# Substitutions in a minibinder against a Vitis S-protein homolog

Our target is an S-protein homolog from Vitis: MGGKSNPSMTNKVLLISFVMTLSHIPMLFANSLQGYKEQGGLIEWINPKRTVRIINEMGGRESIKVHCSSIDDDLGIHVLWPGQYFEWSFRIAMVDIIFFPTRFDCKFEWRQFRSEVRVVFNSVDIINRWACKFCPVKANRDGIYGLNVVKHWAKHTKA

Our starting minibinder is: MRRRRRYRVEIILRLRRRNGRGELSGRVILARRDKNGNDIRWNLGEYDAEQLEAIRRDVSDDVDADEFARYLRERLQ

A model of the two together, with the target as the first chain:
């Protein structure tokens, strides 16, 4: 009874996400002509859209108040309940990489007066060749975690 | 200033098979684009078909984020 959804709409969204994740830079060689014809595939390859995601992984019922910003952007305060996340996507201003890097800081506040600040993105890391395209950060009772260069979760210590 | 937090409600449906049955669920996302071109998405979690039908019935496509988050916490959980 409840299985009669519109699978075309669900499949289109999942397919778009799936195709975007399968279009790694190594795989773009096989699909370069197609991406080149449809949209600015070369521009996306050189300056891809990057995403930072903040995830509440506390378990239980504890919310986390997260306020992320950069020198130019105030993304607002988001109160995340367990399993919720928010994310934002952006491209880097290429003229600014060396002198005015794109940097996002997030302040994390737990209900019981814990407050921690972390640098969740800094475009200077692109120069060092380990800046992320997808940059998840999760917070749980043990602390704040991000992905390291080998894509394993590690304690996030940059404040 | 608070009125600038209007979000579009997006629901990404997923059909899962379990024991030959299809079970419908969906991820509820609030999305907006800020003045600097950042695409912001707030994933409010997954909901079953009954909850999703209530959302579609009761909530418009364009919402205040605090009001919608309160609705989800108070009326559906």
């Amino acid at each position: 009874m409840g299985g009669k959804s519109n699978p075309s709409m669900t499949n289109k969204v999942l397919l778009i996400s799936f195709v975007m994740t399968l279009s790694h830079i190594p795989m773009l060689f096989a699909n370069s002509l197609q991406g080149y014809k449809e949209q600015g595939g070369l521009i996306e390859w050189i300056n891809p859209k990057r995403t930072v995601r903040i995830i509440n992984e506390m378990g239980g019922r504890e919310s986390i108040k997260v306020h992320c910003s950069s020198i130019d952007d105030d993304l607002g305060i988001h109160v995340l309940w367990p399993g919720q996340y928010f994310e934002w996507s952006f491209r880097i201003a290429m003229v600014d990489i060396i002198f005015f890097p794109t940097r996002f800081d997030c302040k994390f506040e737990w209900r019981q007066f814990r407050s921690e600040v972390r640098v969740v993105f800094n475009s200077v890391d692109i120069i060092n060749r380990w800046a992320c395209k997808f940059c998840p950060v999760k917070a749980n009772r043990d602390g704040i975690y991000g992905l390291n260069v080998v894509k394993h979760w590690a304690k996030h210590t940059k404040a | 200033m608070r009125r600038r937090r209007r979000y579009r409600v997006e629901i990404i449906l997923r059909l899962r098979r379990r024991n030959g049955r299809g079970e419908l669920s969906g991820r509820v996302i609030l999305a907006r684009r800020d003045k600097n071109g950042n695409d912001i998405r707030w994933n409010l979690g997954e909901y079953d078909a009954e909850q999703l039908e209530a959302i579609r019935r009761d909530v418009s496509d364009d919402v205040d984020a605090d009001e919608f988050a309160r609705y989800l916490r108070e009326r559906l959980q």

Every structure and binding effect here is a computational prediction, not a laboratory measurement.

## Y7->R + E10->R + L24->Y + W42->I

We begin with four substitutions. Binder Y7 hydrogen-bonds to target H78, and W42 rests against H78 and L80, while E10 and L24 make no steady contact. The model suggests that this combination lowers affinity, so we keep the parent sequence. The mutant cannot be placed reliably, perhaps because both contacts with H78 are disturbed.

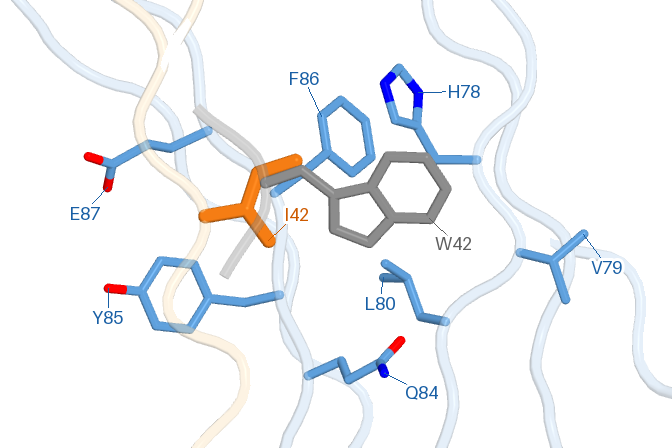
W42->I, overlaid on the parent pose, with the old side chain gray, the new one orange, and target residues including H78 and L80 blue. Each close-up shows one of several predicted models, with close polar atoms joined by dashes; some don't hold up in repeat predictions, and the text doesn't count them.

## D62->E

Next we change the binder by D62->E, at a loop position with no lasting target contact. Predicted binding is about the same. The longer glutamate finds no partner either, and we leave it behind.

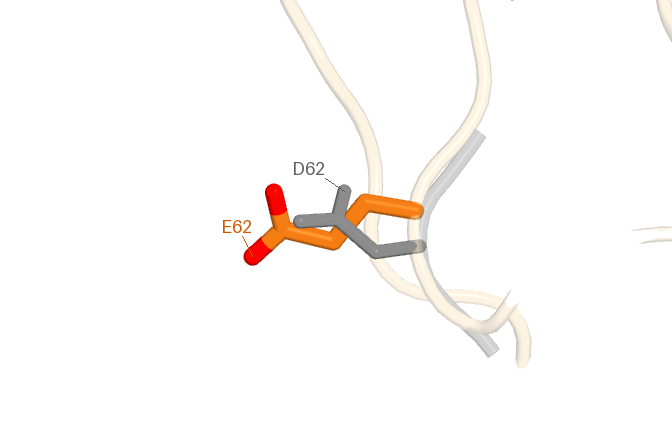
D62->E, with no target residue near enough to draw.

## N38->I

Binder N38, on the third strand, hydrogen-bonds to target D73. For N38->I, the computed binding outlook is positive, and this mutant becomes the parent sequence. The binder shifts, and isoleucine nestles against target D73, L75, W88 and F104. Covering that largely hydrophobic patch probably outweighs the lost hydrogen bond.

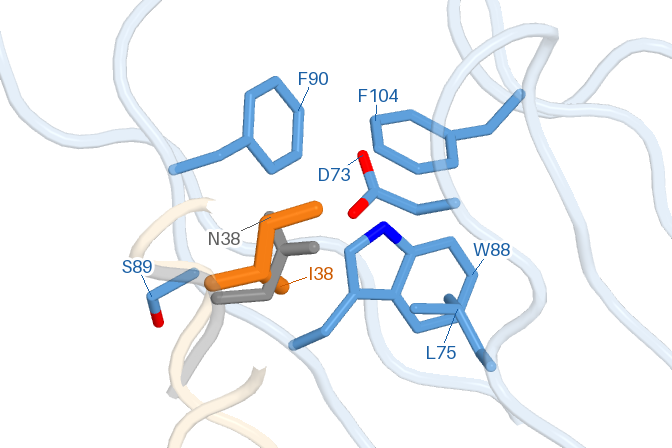
N38->I with target D73, L75, W88 and F104.

## D39->E

Next door, binder D39 forms a salt bridge with target K49 and pairs backbones with S89. The model suggests that D39->E leaves affinity where it was. Both interactions survive a shift in pose, so either acid seems to serve. We keep aspartate.

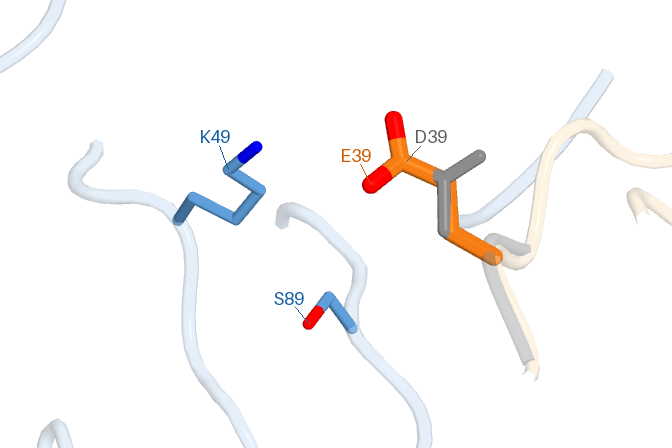
D39->E with target K49 and S89.

## K35->R + I38->L + I40->N + L44->Y

Binder K35 grazes target D72, I38 covers the hydrophobic patch, I40 touches L75, and the L44 backbone bonds to Q84. We replace all four, and predicted binding is severely impaired. No reliable pose emerges. Polar asparagine beside target L75 may be costly, though we cannot separate the substitutions.

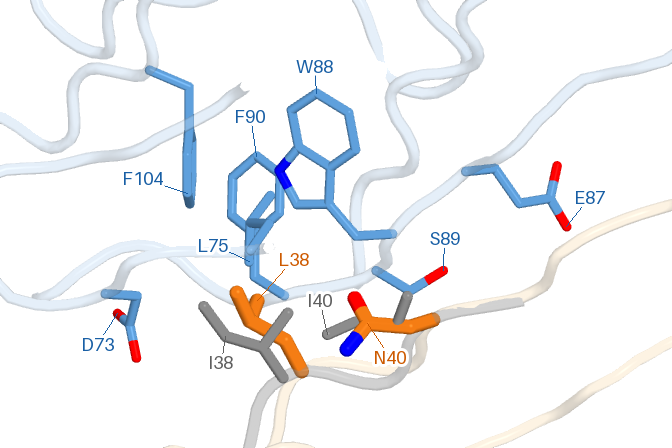
I38->L + I40->N, overlaid on the parent pose, with target L75, W88 and F104.

## N36->K

Binder loop residue N36 lies against target D73, hydrogen-bonding to it and to the D72 backbone. For N36->K, the predicted outlook is negative. Lysine keeps only the D72 bond, and as the binder moves, its I40 leaves target L75. Apparently a positive charge near these acids cannot replace asparagine's fit.

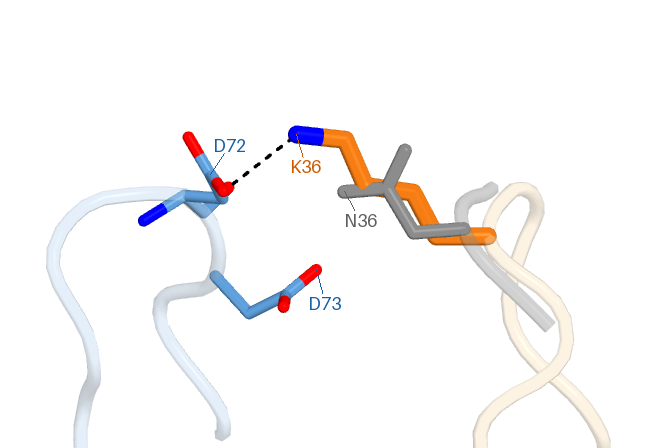
N36->K with target D72 and D73.

## N36->F

Now phenylalanine replaces that same asparagine beside target D72 and D73. The model suggests that N36->F lowers affinity. The ring leans on both residues in a shifted pose but hydrogen-bonds to neither. Both replacements lose the D73 bond, which may be why N36 is preferred.

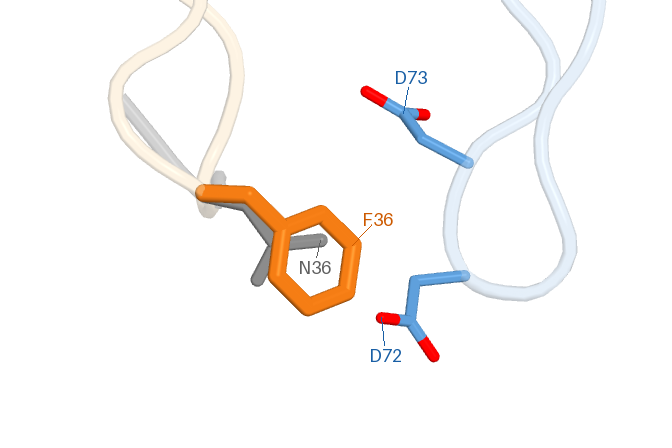
N36->F with target D72 and D73.

## R5->D

In the parent sequence, loop residue R5 hydrogen-bonds to the backbone of target D74. R5->D reverses its charge, with no net effect on predicted binding. The pose shifts and the bond disappears, so it seems dispensable. We retain arginine.

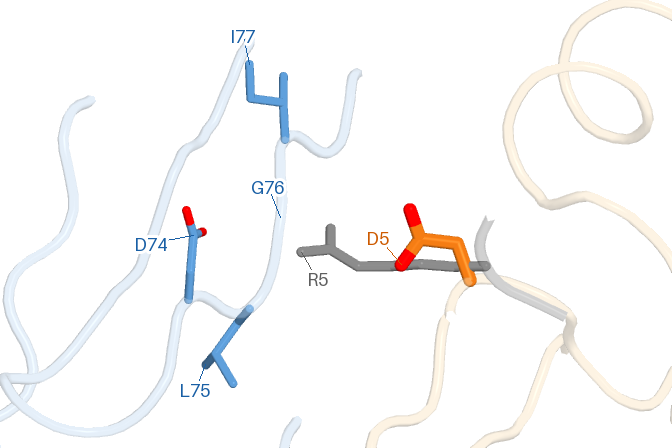
R5->D with target D74, L75, G76 and I77.

## N43->Y

On the binder's third strand, N43 pairs backbones with target Y85, also touching it and making a further hydrogen bond. For N43->Y, the modelled outlook is positive, and we carry it forward. Tyrosine keeps the pairing and packing but loses the extra bond, while binder R27 gains one to Y85 as the pose adjusts. That bond or aromatic packing could explain the gain.

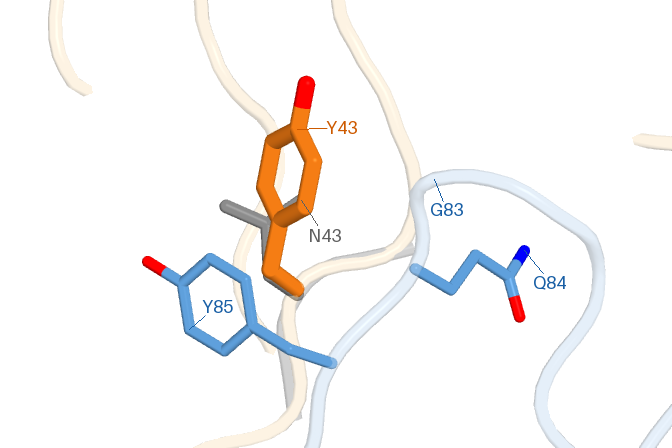
N43->Y with target G83, Q84 and Y85.

## D34->T

Binder D34, on the second strand, sits near another negative charge, target D73. The model suggests that D34->T leaves affinity far lower, and it finds no dependable pose. Removing a repulsion ought to help, so the contacts do not explain this. Perhaps aspartate shapes the binder loop carrying N36.

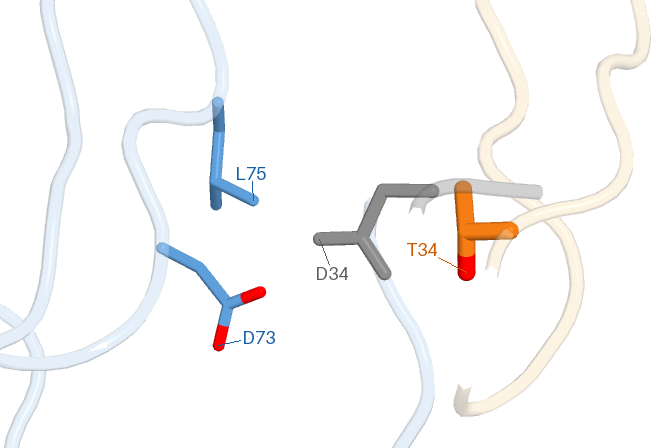
D34->T, overlaid on the parent pose, with target D73 and L75.

## R5->S + D39->S + Y43->K + L44->F

Binder R5, D39, Y43 and L44 engage target D74, K49, Y85 and Q84, respectively. We change them together, and computed binding falls sharply. The strand's backbone bonds persist in a shifted pose, but the K49 salt bridge goes, as do hydrogen bonds from binder positions 5, 7, 27 and 32. These losses plausibly add up.

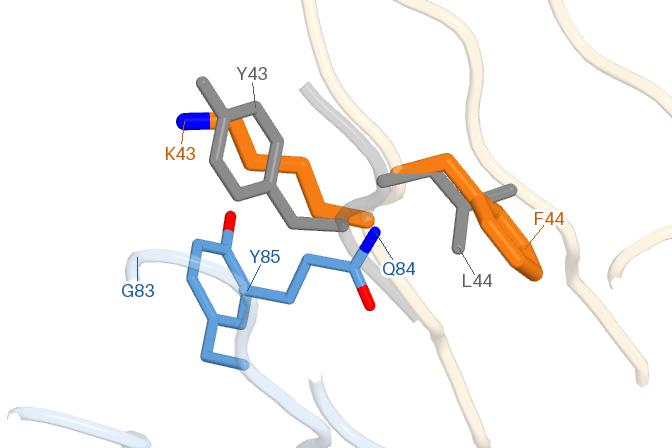
Y43->K + L44->F with target G83, Q84 and Y85.

## D39->E

With Y43 in the parent sequence, we revisit D39, still paired with target K49 and S89. For D39->E, the predicted outlook is neutral. Glutamate preserves both interactions, and binder R5 releases target D74 at no apparent cost. The parent sequence stands.

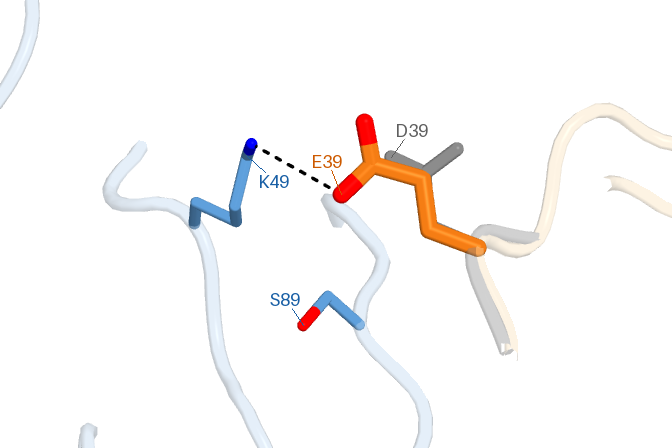
D39->E with target K49 and S89.

## R5->A + D34->K + D39->H + L44->H

Here binder R5 bonds to target D74, D34 neighbours D73, D39 bridges to K49, and L44 bonds to Q84. The model suggests that replacing them leaves affinity much lower. The pose moves, the D74 bond and salt bridge vanish, and K34 and H44 only brush the target. Binder K35 and N36 also release target D72, so a loosened loop may contribute.

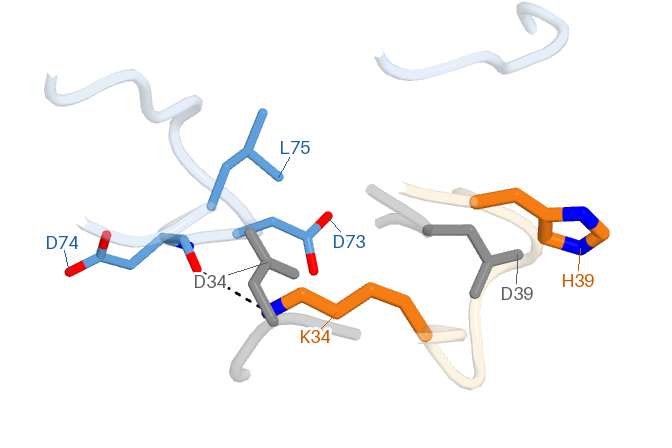
D34->K + D39->H, with the parent overlaid on the new pose, beside target D73, D74 and L75.

## D39->E + W42->L + D48->P + A49->R

Binder D39 bridges to target K49 and W42 lies against H78 and L80, while D48 and A49 have no steady partners. We make all four substitutions, and predicted binding is enhanced, giving us a new parent sequence. E39 keeps the bridge, and the binder resettles with L42 against target F86. Leucine may fit better, but proline and arginine could act through the binder's own structure, so we cannot assign credit.

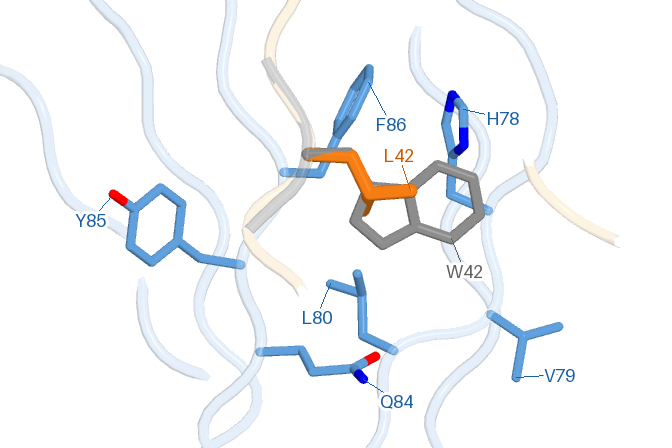
W42->L with target H78, L80 and F86.

## I40->Y

Binder I40 now touches target L75 and F86. For I40->Y, the computed outlook is neutral, so isoleucine stays. Tyrosine additionally reaches target W88, and binder Y43 meets G83, but binder R32, K35 and N36 lose hydrogen bonds to the target backbone. The gains and losses may cancel.

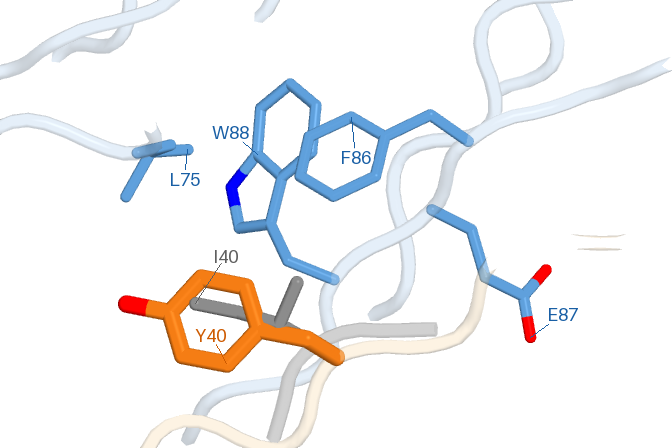
I40->Y with target L75, F86 and W88.

## K35->F

Binder K35 hydrogen-bonds to the backbone of target D72. The model suggests that K35->F leaves affinity about where it was. Phenylalanine makes no steady contact, implying that this bond contributes little. We keep lysine.

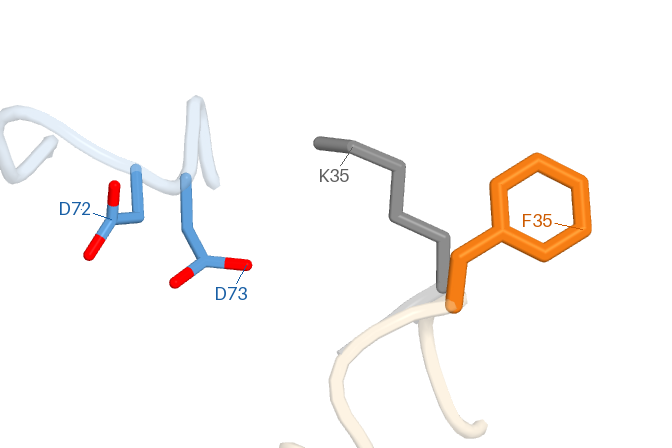
K35->F with target D72 and D73.

## E39->M + R41->Q + L42->I + L44->A

Along the binder's third strand, E39, R41, L42 and L44 meet target K49, E87, F86 and Q84, respectively. We change all four, and predicted binding is greatly impaired. Backbone pairing with target S89 and E87 remains, but the salt bridge, E87 packing and Q84 bond disappear, and I42 touches H78 instead of F86. Backbone pairing alone seems insufficient.

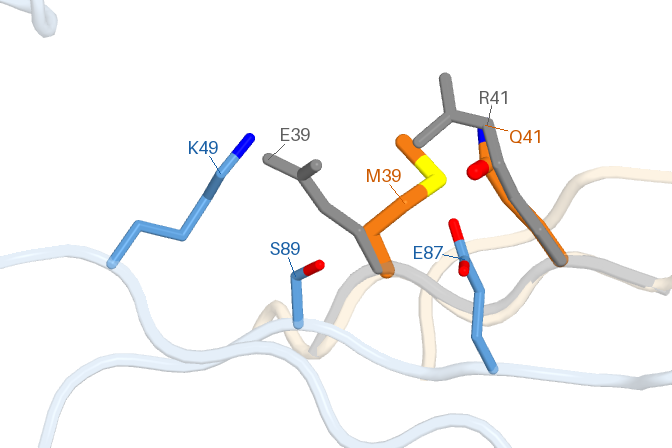
E39->M + R41->Q with target K49, E87 and S89.

## E39->D

Binder E39 engages target K49 and S89, and E39->D restores the original aspartate. The predicted outlook is neutral, so glutamate stays. Both interactions persist, suggesting that the earlier combined gain comes from among W42->L, D48->P and A49->R.

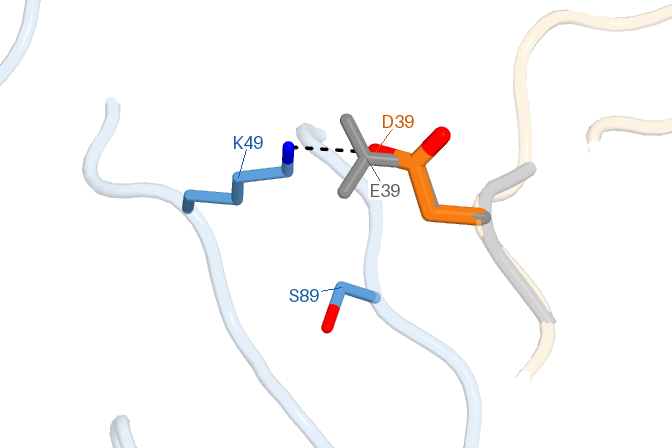
E39->D with target K49 and S89.

## N38->I + D39->E + W42->L + N43->Y + D48->P + A49->R

Our best design carries these substitutions. Its interface is modelled confidently, and its predicted binding is far better than the starting design's.

Its sequence is: MRRRRRYRVEIILRLRRRNGRGELSGRVILARRDKNGIEIRLYLGEYPREQLEAIRRDVSDDVDADEFARYLRERLQ

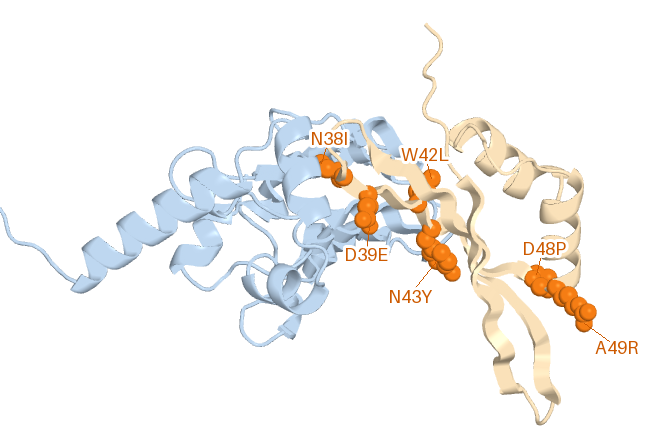
The final complex, with the target pale blue, the binder pale orange, and side chains that differ from the start as orange spheres.

So what does this target want? The predictions favor a binder strand that pairs backbones with target Y85, E87 and S89, supported by well-matched side chains. On the binder, that means hydrophobic isoleucine at 38 against target L75, W88 and F104, either acid at 39 facing K49, and tyrosine at 43 against Y85. Position 40 accepts isoleucine or tyrosine. Binder R41 against target E87 and L42 against F86 also appear suitable, though neither is tested alone.

The predictions also favor keeping binder N36, with its hydrogen bond to target D73, and binder D34, despite the neighbouring like charge. They argue for caution about removing the acid at 39 or replacing L44, since every mutant that does so fares far worse, although always with other substitutions alongside.